Designing an antibody Fv against a tRNA_anti-like protein

A loop isoleucine, surrounded by side chains from both antibody chains, is the most distinctive residue of this site on a tRNA_anti-like protein from Methylophilus. Every structure and binding change described here is a computer prediction, not an observation.

Target sequence: MMTLQHYRCGLAVGLLTLGLAGCDQAPETENARDNTRLEEQAPLETTASEIAKEYADNAVAADNKFKDRTFNVSGTIVDVNKNAINEPFVSLQGGVDATKEPQFAFIVSDREKAFKLKPGQHIKLQCKGLGDLAEAPMAGECKVLE

Starting antibody: VH: QVQLQESGPGLVKPSETLSLTCTVSGFSVSSYILHWVRQAPGKGLEWLGVIDGEGNTLYNTPFTSRLTISVDTSKNQFSLKLSSVTAADTAVYYCARQRTFVIDHWGQGTLVTVSS VL: EIVLTQSPDFQSVTPKEKVTITCRASQSVKFFLHWYQQKPDQSPKLLIKHVSALESGIPSRFSGSGSGTDFTLTINSLEAEDAATYYCQQNKSNPPTFGQGTKLEIK

Predicted starting complex, target first:
């Protein structure tokens, strides 16, 4: 039993519709794979004060929600800091007290954006959770979203 | 796969310049912070310095007059030169990559012996 | 510069034991404290980042705790492959520094 396979475009040699590039002009409607691939949920949305409260309430539950997961977080910058090798990180307002403000470290490609940030700005970041240290939430690999 | 590999002479004479190259694969040297760390035989780890994707360097204070770290983006390599070496500079030298404040990958290490 | 002092320098251990290694910083390093494992003739490997966050692929028998200046690495139910030298490292203040190391050997 022989099966025939249908070949498109491969047999359309005489159809130099290529002069008109008809095949080329059909941008995929949106990425036709969007509905089949996107098993992964949109990143969780939160705020600096919300994540801080969740860690203060139950660090184990908060870790299950945030640690090692990608999420979006927004808040007002309290400080722009740098570490022993001048890498920038920010604290956002919302810690359960002033000593527990959530801390966010930037991905290398966003370092230049991070150095332009100032206290008082409202920002939105996409980050990967690192847990908490004494109820101060931590995240890294942050990208500036807006 | 992220990999780093040190290369260079295993023997250097006193007062000369130690020169090492780290060749990386699986990432671009221009996108990460890159470290040099050394370990004298039977001793602990000593941080030497870093270079970032913009070519900015920071050196440990005892080495500021002798150490140069540089990057060659076209070869995906970064390098170390340590001038005026003595026997105290005998060590295994590691290159390393950093992600988000933390060194996450180390090279294999190469022993450099400073001897007459 | 911030000095990290580990204790003990050396410990001979039996499989299945709980092992505790301490790291004391000469001044606060906040959460900028990390742990590395170095097996004989190998390069260091990241175990724990930011005091207590276990690196991906590291067995759950490893844990970290502490704050400020006093930190602990714990190995629950030691296995033979855990024979290695362990280093704490801070990168809060220039220059980044390592502890002197703690060597574990199997009895």
């Amino acid at each position: 039993m022989m099966t025939l396979q249908h070949y498109r475009c491969g047999l359309a040699v005489g159809l130099l519709t290529l002069g008109l590039a008809g095949c080329d002009q059909a941008p995929e409607t949106e990425n036709a794979r969007d509905n089949t691939r996107l098993e992964e949920q949109a990143p969780l949305e939160t705020t600096a004060s919300e994540i801080a409260k969740e860690y203060a309430d139950n660090a184990v539950a908060a870790d299950n929600k945030f640690k090692d997961r990608t999420f979006n977080v927004s808040g007002t910058i309290v400080d722009v800091n740098k570490n022993a090798i001048n890498e920038p990180f920010v604290s956002l307002q919302g810690g359960v007290d002033a000593t527990k403000e959530p801390q966010f470290a930037f991905i290398v490609s966003d370092r230049e954006k991070a150095f332009k940030l100032k206290p008082g700005q409202h920002i939105k970041l996409q980050c990967k959770g690192l847990g908490d240290l004494a109820e101060a939430p931590m995240a890294g690999e942050c990208k500036v979203l807006e | 796969q992220v990999q780093l590999q040190e290369s260079g002479p295993g023997l250097v004479k006193p007062s000369e310049t130690l020169s090492l190259t780290c060749t990386v694969s699986g990432f671009s040297v221009s996108s990460y912070i890159l470290h040099w760390v050394r370990q004298a035989p039977g001793k602990g780890l000593e941080w030497l310095g870093v270079i970032d994707g913009e070519g900015n360097t920071l050196y440990n204070t005892p080495f500021t007059s002798r150490l140069t770290i540089s990057v060659d983006t076209s070869k995906n390599q970064f390098s170390l030169k340590l001038s005026s070496v003595t026997a105290a500079d005998t060590a295994v030298y590691y290159c390393a990559r950093q992600r988000t404040f933390v060194i996450d990958h180390w090279g294999q290490g190469t022993l450099v012996t400073v001897s007459s | 510069e911030i000095v990290l002092t580990q204790s003990p320098d050396f410990q001979s251990v039996t499989p299945k034991e709980k092992v505790t290694i301490t790291c004391r910083a000469s001044q606060s390093v906040k959460f900028f404290l990390h742990w590395y494992q170095q097996k004989p003739d190998q390069s260091p490997k990241l175990l724990i980042k930011h005091v207590s966050a276990l690196e991906s692929g590291i067995p759950s028998r490893f844990s970290g705790s502490g704050s400020g200046t006093d930190f602990t690495l714990t190995i629950n139910s030691l296995e033979a492959e855990d024979a290695a030298t362990y280093y704490c490292q801070q990168n809060k203040s220039n220059p980044p520094t390592f502890g002197q190391g703690t060597k574990l050997e199997i009895k």

Numbering runs sequentially along each chain. Antibody residues carry the label VH or VL, and unlabelled residues belong to the target. The isoleucine is Ile85, with Ala84 beside it and Glu87 and Phe89 on the following strand. Each round mutates the parent sequence, meaning the best design so far.

Round 1. What happens with VH Ile33Tyr in CDR-H1 and VL Asn91Ser in CDR-L3?

Prediction: The pair is predicted to boost binding greatly and becomes the parent sequence. VH Tyr33 keeps the old contacts with Ile85 and Glu87 and also reaches Val108, while VL Ser91 preserves a backbone hydrogen bond to Ala84. VH His35 and VH Gln98 close around Ile85, though VH Asp52 loses its salt bridge to Arg111. Broader packing may explain the gain, but neither mutation can be credited alone.

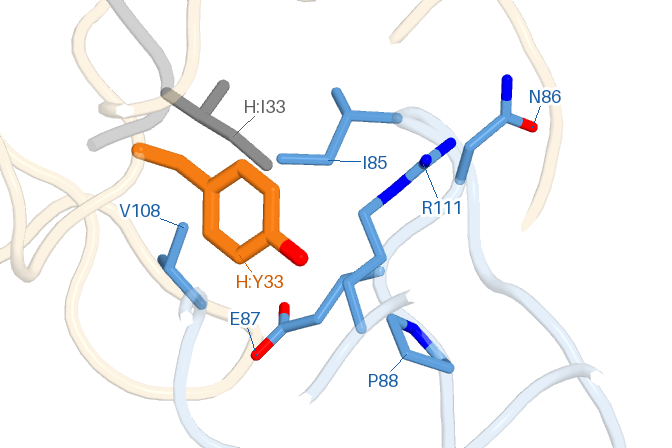
VH Ile33Tyr, with the old side chain gray, the new one orange, and target residues including Ile85, Glu87 and Val108 blue. Here and below, any dashes link polar atoms that lie close in one sampled model; the description keeps to bonds found in a majority of the models.

Round 2. How does VH Ser31Ile in CDR-H1 fare with VH Thr100Leu in CDR-H3?

Prediction: This variant comes out behind in the prediction and is dropped. VH Thr100 rests against Leu130 and Gly140, whereas leucine keeps only Leu130, perhaps because it branches farther from the backbone. VH position 31 swaps a glancing contact with Val108 for one with Glu141, and VL Phe31 and VL His50 lose Met138.

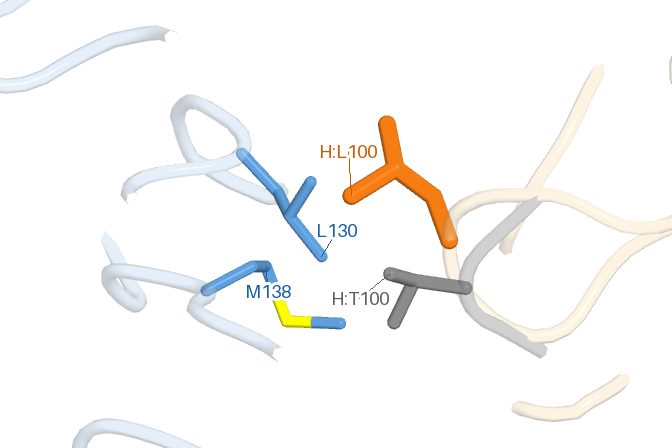
VH Thr100Leu near target Leu130 and Met138, with the old binder overlaid on the new pose.

Round 3. What about VH Thr100Ile and VH Phe101Leu, neighbours in CDR-H3?

Prediction: They are expected to hurt badly, so the parent sequence stays. VH Ile100 adds a contact with Glu141, but VH Leu101 gives up Phe89, Met138 and a backbone hydrogen bond to Glu87. Leucine probably cannot cover the surface that a flat aromatic ring spans.

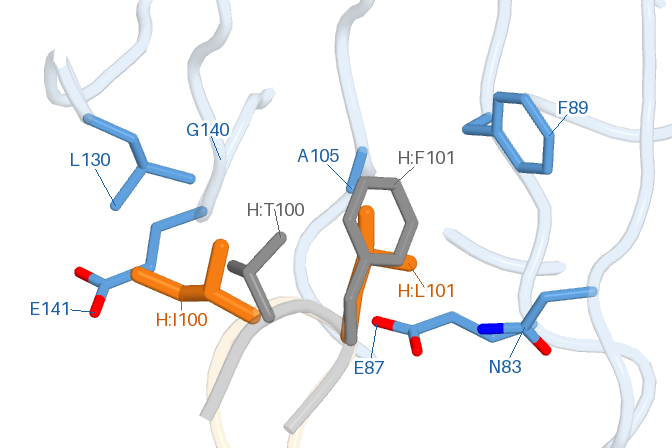
VH Phe101Leu and VH Thr100Ile with target Glu87, Phe89, Leu130 and Glu141.

Round 4. Where do VH Tyr33His and VH Thr100Tyr leave the design?

Prediction: It comes out far behind in the prediction, and neither mutation is kept. The smaller VH His33 no longer reaches Val108. VH Tyr100 hydrogen-bonds to Lys128 but leaves Gly140, and VH Phe101 loses its backbone bond to Glu87, suggesting that the bulky ring disturbs CDR-H3.

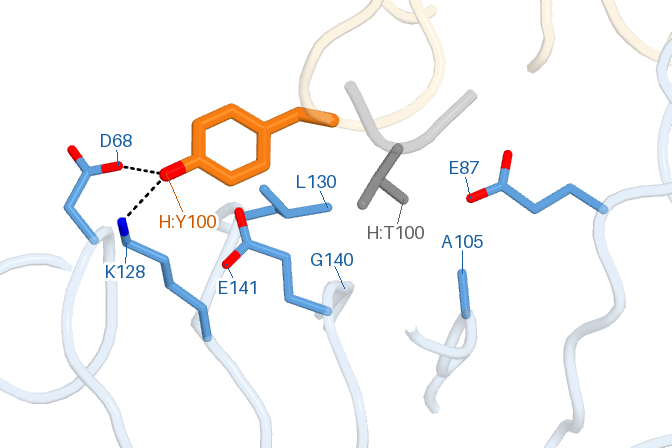
VH Thr100Tyr with target Glu87, Lys128, Leu130 and Gly140.

Round 5. What follows from VH Arg99Phe in CDR-H3 and VL His50Glu in CDR-L2?

Prediction: Predicted binding is essentially unchanged, and the parent sequence stands. VH Phe99 trades a salt bridge to Glu141 for packing against Leu130 and Glu141, and removes a positive charge near Lys128. VL Glu50 loses Met138 and only grazes Leu133. The gains and losses may simply cancel.

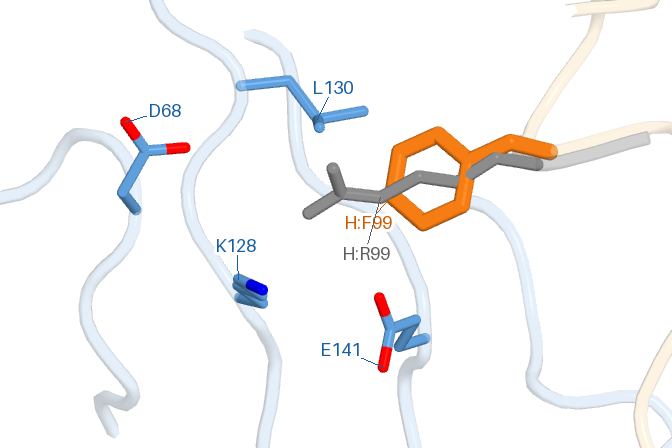
VH Arg99Phe with target Asp68, Lys128, Leu130 and Glu141.

Round 6. What if VH Tyr33Ile is combined with VL Lys92Gly in CDR-L3?

Prediction: The combination is predicted to weaken binding sharply and is discarded. The complex cannot be modelled reliably, so no new contacts explain the result. In the parent sequence, VH Tyr33 spans Ile85, Glu87 and Val108, and VL Lys92 bonds to Ala84 through its backbone. Shorter reach and a floppier loop are both possible causes.

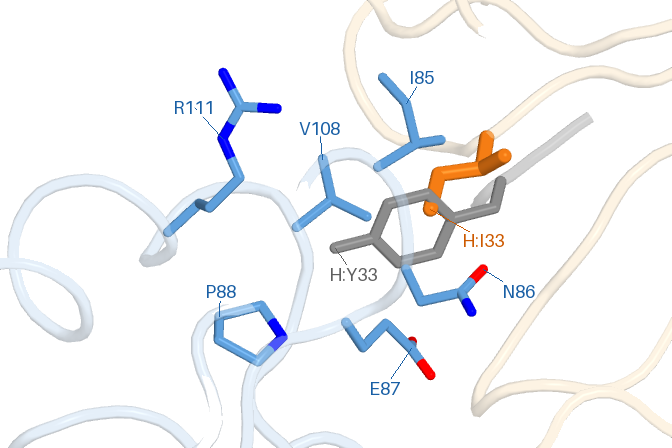
VH Tyr33Ile with target Ile85, Glu87 and Val108.

Round 7. How about VH Tyr33Asn with VL Phe31Trp in CDR-L1?

Prediction: These are expected to hurt severely, and the parent sequence remains. Again the antibody's placement is too uncertain to interpret. Asparagine lacks tyrosine's broad ring, and tryptophan might crowd the spot where VL Phe31 meets Gln103, Leu133 and Met138, but both explanations are conjecture.

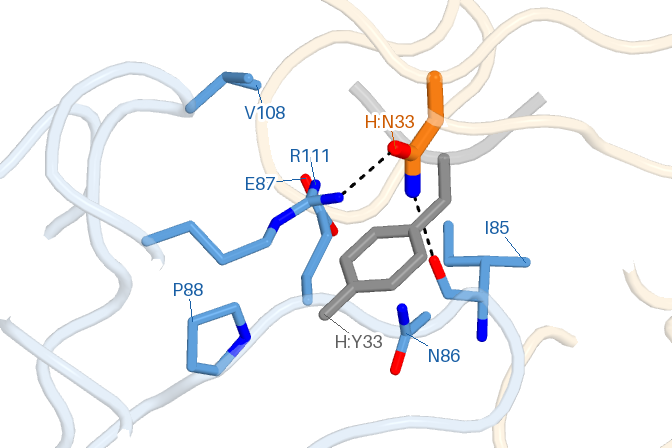
VH Tyr33Asn with target Ile85, Glu87 and Val108.

Round 8. What do VH Ser31Met and, in CDR-H3, VH Gln98Ile do?

Prediction: They are predicted to diminish binding and are set aside. VH Met31 finds Ile107, and VH Ile98 still touches Ile85, but its hydrocarbon side chain cannot make glutamine's hydrogen bond to Glu87. VH His35 also leaves Ile85. These losses apparently outweigh new salt bridges to Arg111 and Asp68.

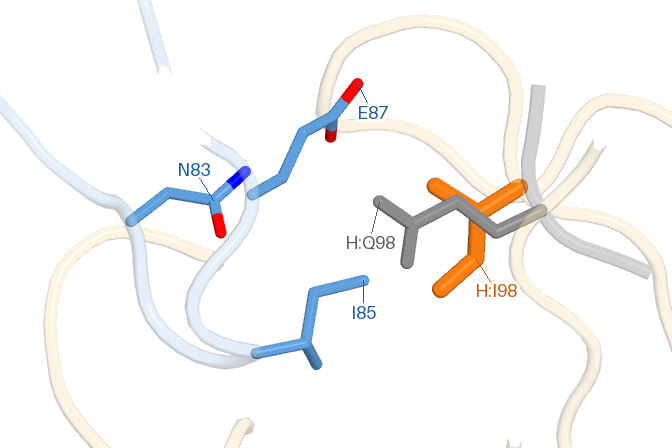
VH Gln98Ile with target Asn83, Ile85 and Glu87.

Round 9. Which way does the design move with VH Gly53Tyr in CDR-H2 and VL Ser91Ile?

Prediction: It falls behind in the prediction, leaving the parent sequence in place. VH Tyr53 lies against Val108 and Ser109, where glycine hardly made contact, and VL Ile91 adds Ile85 while keeping its bond to Ala84. However, VL Asn94 loses its hydrogen bond to the Ala84 backbone, which may cost more than the added packing repays.

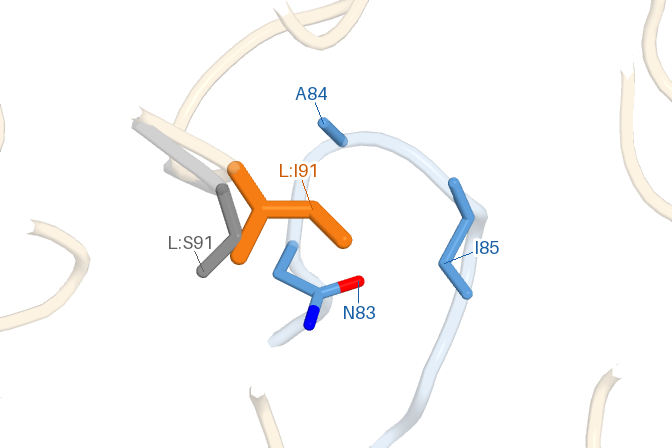
VL Ser91Ile near target Asn83, Ala84 and Ile85, with the old binder overlaid on the new pose.

Round 10. What about VH Gln98Asn together with VH Thr100Ile?

Prediction: The pair is predicted to strengthen binding, and both enter the parent sequence. VH Asn98, though shorter, retains the Ile85 contact and the hydrogen bond to Glu87. VH Ile100 keeps Leu130 and Gly140, adds Glu141, and gains a backbone hydrogen bond to Glu87, while VH Phe101 exchanges Met138 for Asn83. Isoleucine branches close to the backbone as threonine does, and may preserve its fit with more nonpolar surface, although its share of the gain is unknown.

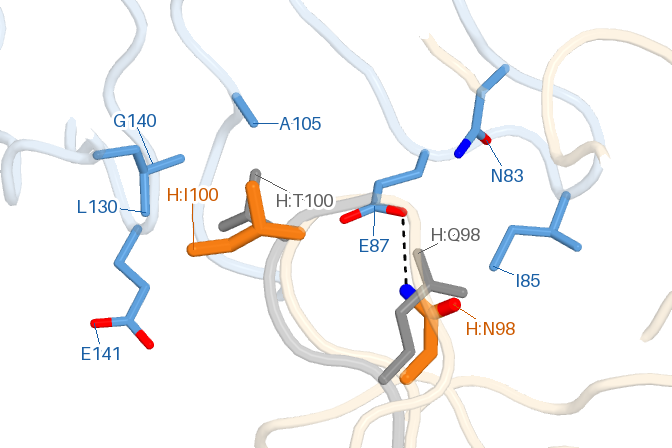
VH Thr100Ile and VH Gln98Asn with target Ile85, Glu87, Leu130, Gly140 and Glu141.

Round 11. How do VH Tyr33Leu and VL Lys92Asp fare?

Prediction: They are expected to hurt and are not kept. In the parent sequence, VH Tyr33 now reaches Arg111 as well as Val108, and leucine misses both. VH Ile100 also loses its bond to Glu87. VL Asp92 retains the backbone bond to Ala84, so the contacts point toward the missing ring, without excluding the charge reversal.

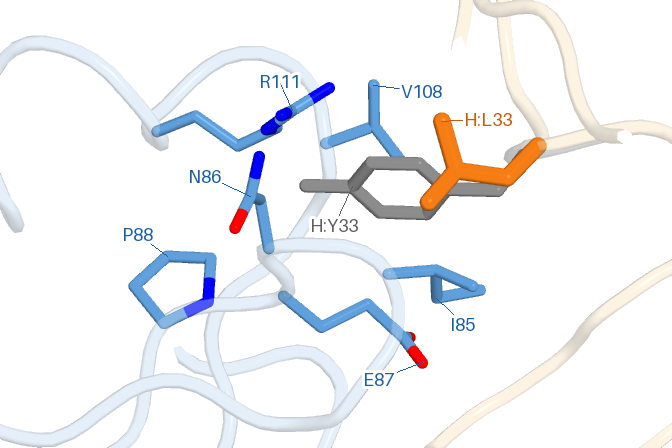
VH Tyr33Leu with target Ile85, Glu87, Val108 and Arg111.

Round 12. What comes of VH Ser31Tyr with VL His50Asn?

Prediction: The variant comes out behind in the prediction, so the parent sequence holds. VH Tyr31 gains Ile107, and VL position 50 moves from Met138 to Leu133. Meanwhile VH Ile100 loses its Glu141 contact and its bond to Glu87, so new contacts at the edge may come at the expense of CDR-H3.

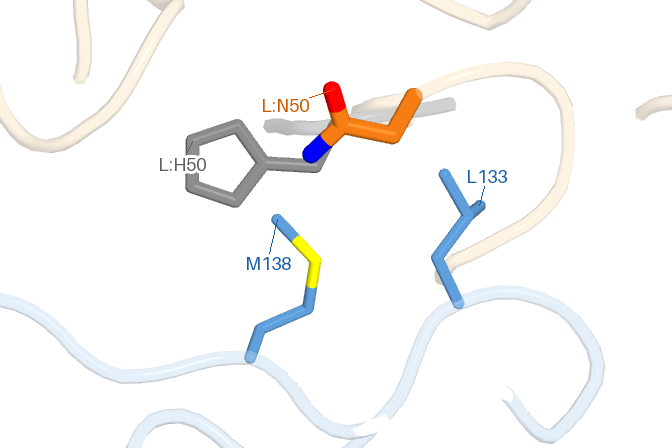
VL His50Asn with target Leu133 and Met138.

Round 13. What if VH Ile100Lys accompanies VL Ser93Val in CDR-L3?

Prediction: This is predicted to diminish binding greatly and is rejected. VH Lys100 keeps Leu130 and forms a salt bridge to Asp68, but leaves Gly140 and Glu141. The antibody shifts, and VH positions 98, 100 and 101 all lose their hydrogen bonds to Glu87. VL position 93 only brushes Ala84 before and after, making lysine the likelier cause.

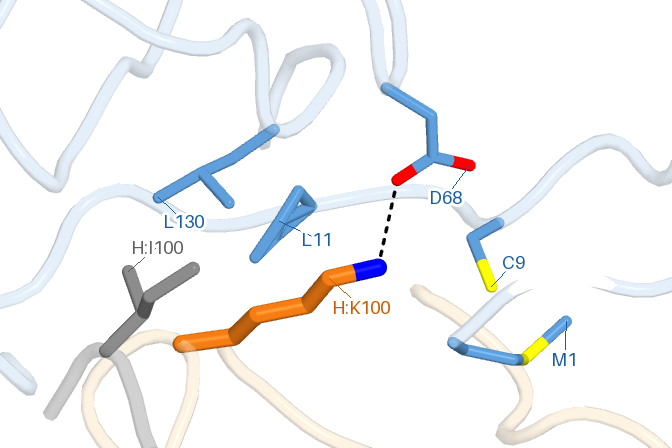
VH Ile100Lys near target Asp68 and Leu130, with the old binder overlaid on the new pose.

Round 14. How does VH Tyr33Asn fare alongside VH Leu58Ile in CDR-H2?

Prediction: The design lands far behind in the prediction and is dropped. VH Ile58 touches Ile85 and Asn86 just as leucine does, but VH Asn33 retains only Ile85, losing Glu87, Val108 and Arg111. Hydrogen bonds from VH Ile100 and VL Asn94 also disappear. Removing the ring plausibly loosens the surrounding interface.

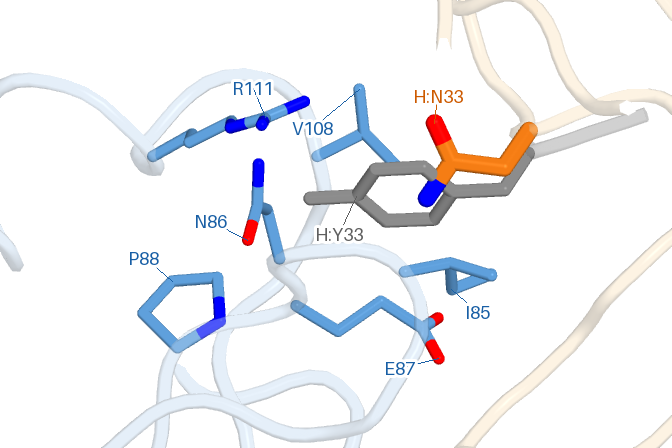
VH Tyr33Asn with target Ile85, Glu87, Val108 and Arg111.

Round 15. What happens with VH Leu58Arg and VH Phe101Arg?

Prediction: Together they are predicted to weaken binding markedly, and neither is kept. VH Arg58 hydrogen-bonds to Asn86 and the Ala84 backbone, but abandons Ile85 and brings positive charge near Lys82. VH Arg101 keeps its backbone bond to Glu87 yet loses the ring's packing against Asn83, Glu87, Phe89 and Ala105. The new polar contacts seem a poor substitute.

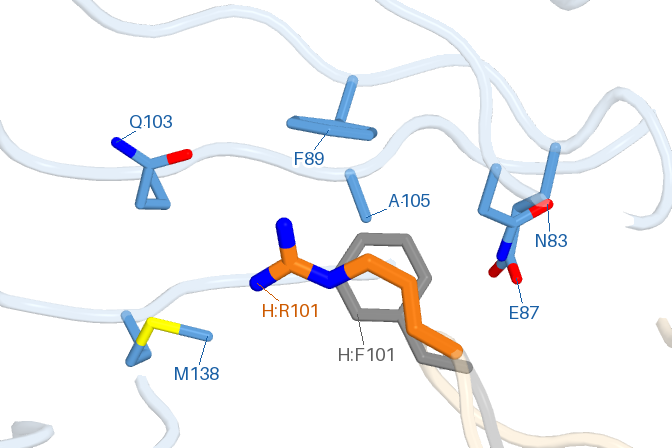
VH Phe101Arg with target Asn83, Glu87, Phe89 and Ala105.

The best design overall is that of round 10, which comes out far ahead of the start in the prediction and has a confidently modelled interface. It carries VH Ile33Tyr, VH Gln98Asn, VH Thr100Ile and VL Asn91Ser.

Final sequence: VH: QVQLQESGPGLVKPSETLSLTCTVSGFSVSSYYLHWVRQAPGKGLEWLGVIDGEGNTLYNTPFTSRLTISVDTSKNQFSLKLSSVTAADTAVYYCARNRIFVIDHWGQGTLVTVSS VL: EIVLTQSPDFQSVTPKEKVTITCRASQSVKFFLHWYQQKPDQSPKLLIKHVSALESGIPSRFSGSGSGTDFTLTINSLEAEDAATYYCQQSKSNPPTFGQGTKLEIK

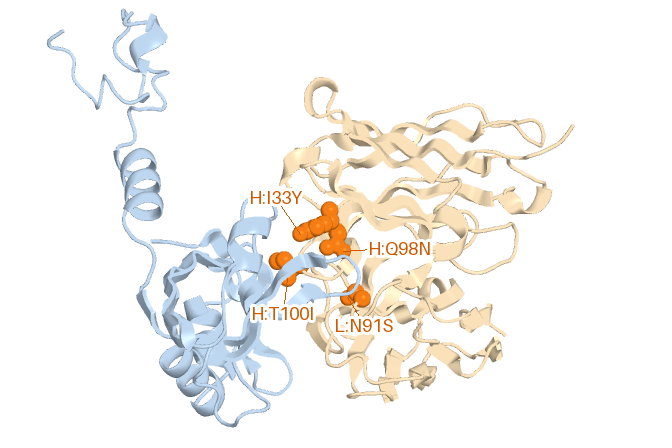
The whole final complex, with the target pale blue, the binder pale orange and the side chains that differ from the start as orange spheres.

What, then, does this target want from a binder? Because the mutations come in pairs, preferences at single positions are inferences. The predictions favor enclosing Ile85 with VH Tyr33, VH His35, VH Val50, VH Leu58 and VL Pro96, while VL positions 91, 92 and 94 hydrogen-bond to the Ala84 backbone. They favor large aromatic rings at VH 33, where tyrosine extends to Val108 and Arg111, and at VH 101, where phenylalanine covers Phe89 and Ala105. Glu87 appears best served by an amide at VH 98 and by the backbone of CDR-H3, with a beta-branched residue such as isoleucine at VH 100 lying against Leu130 and Gly140.

The predictions disfavor smaller side chains at VH 33, leucine or arginine at VH 101, and leucine, tyrosine or lysine at VH 100. Designs with added bulk at VH 31 or VH 53 also trail, and regaining the salt bridge to Arg111 never accompanies an improvement. Above all, they favor preserving the packing and hydrogen bonds around Ala84, Ile85 and Glu87 over adding contacts at the rim.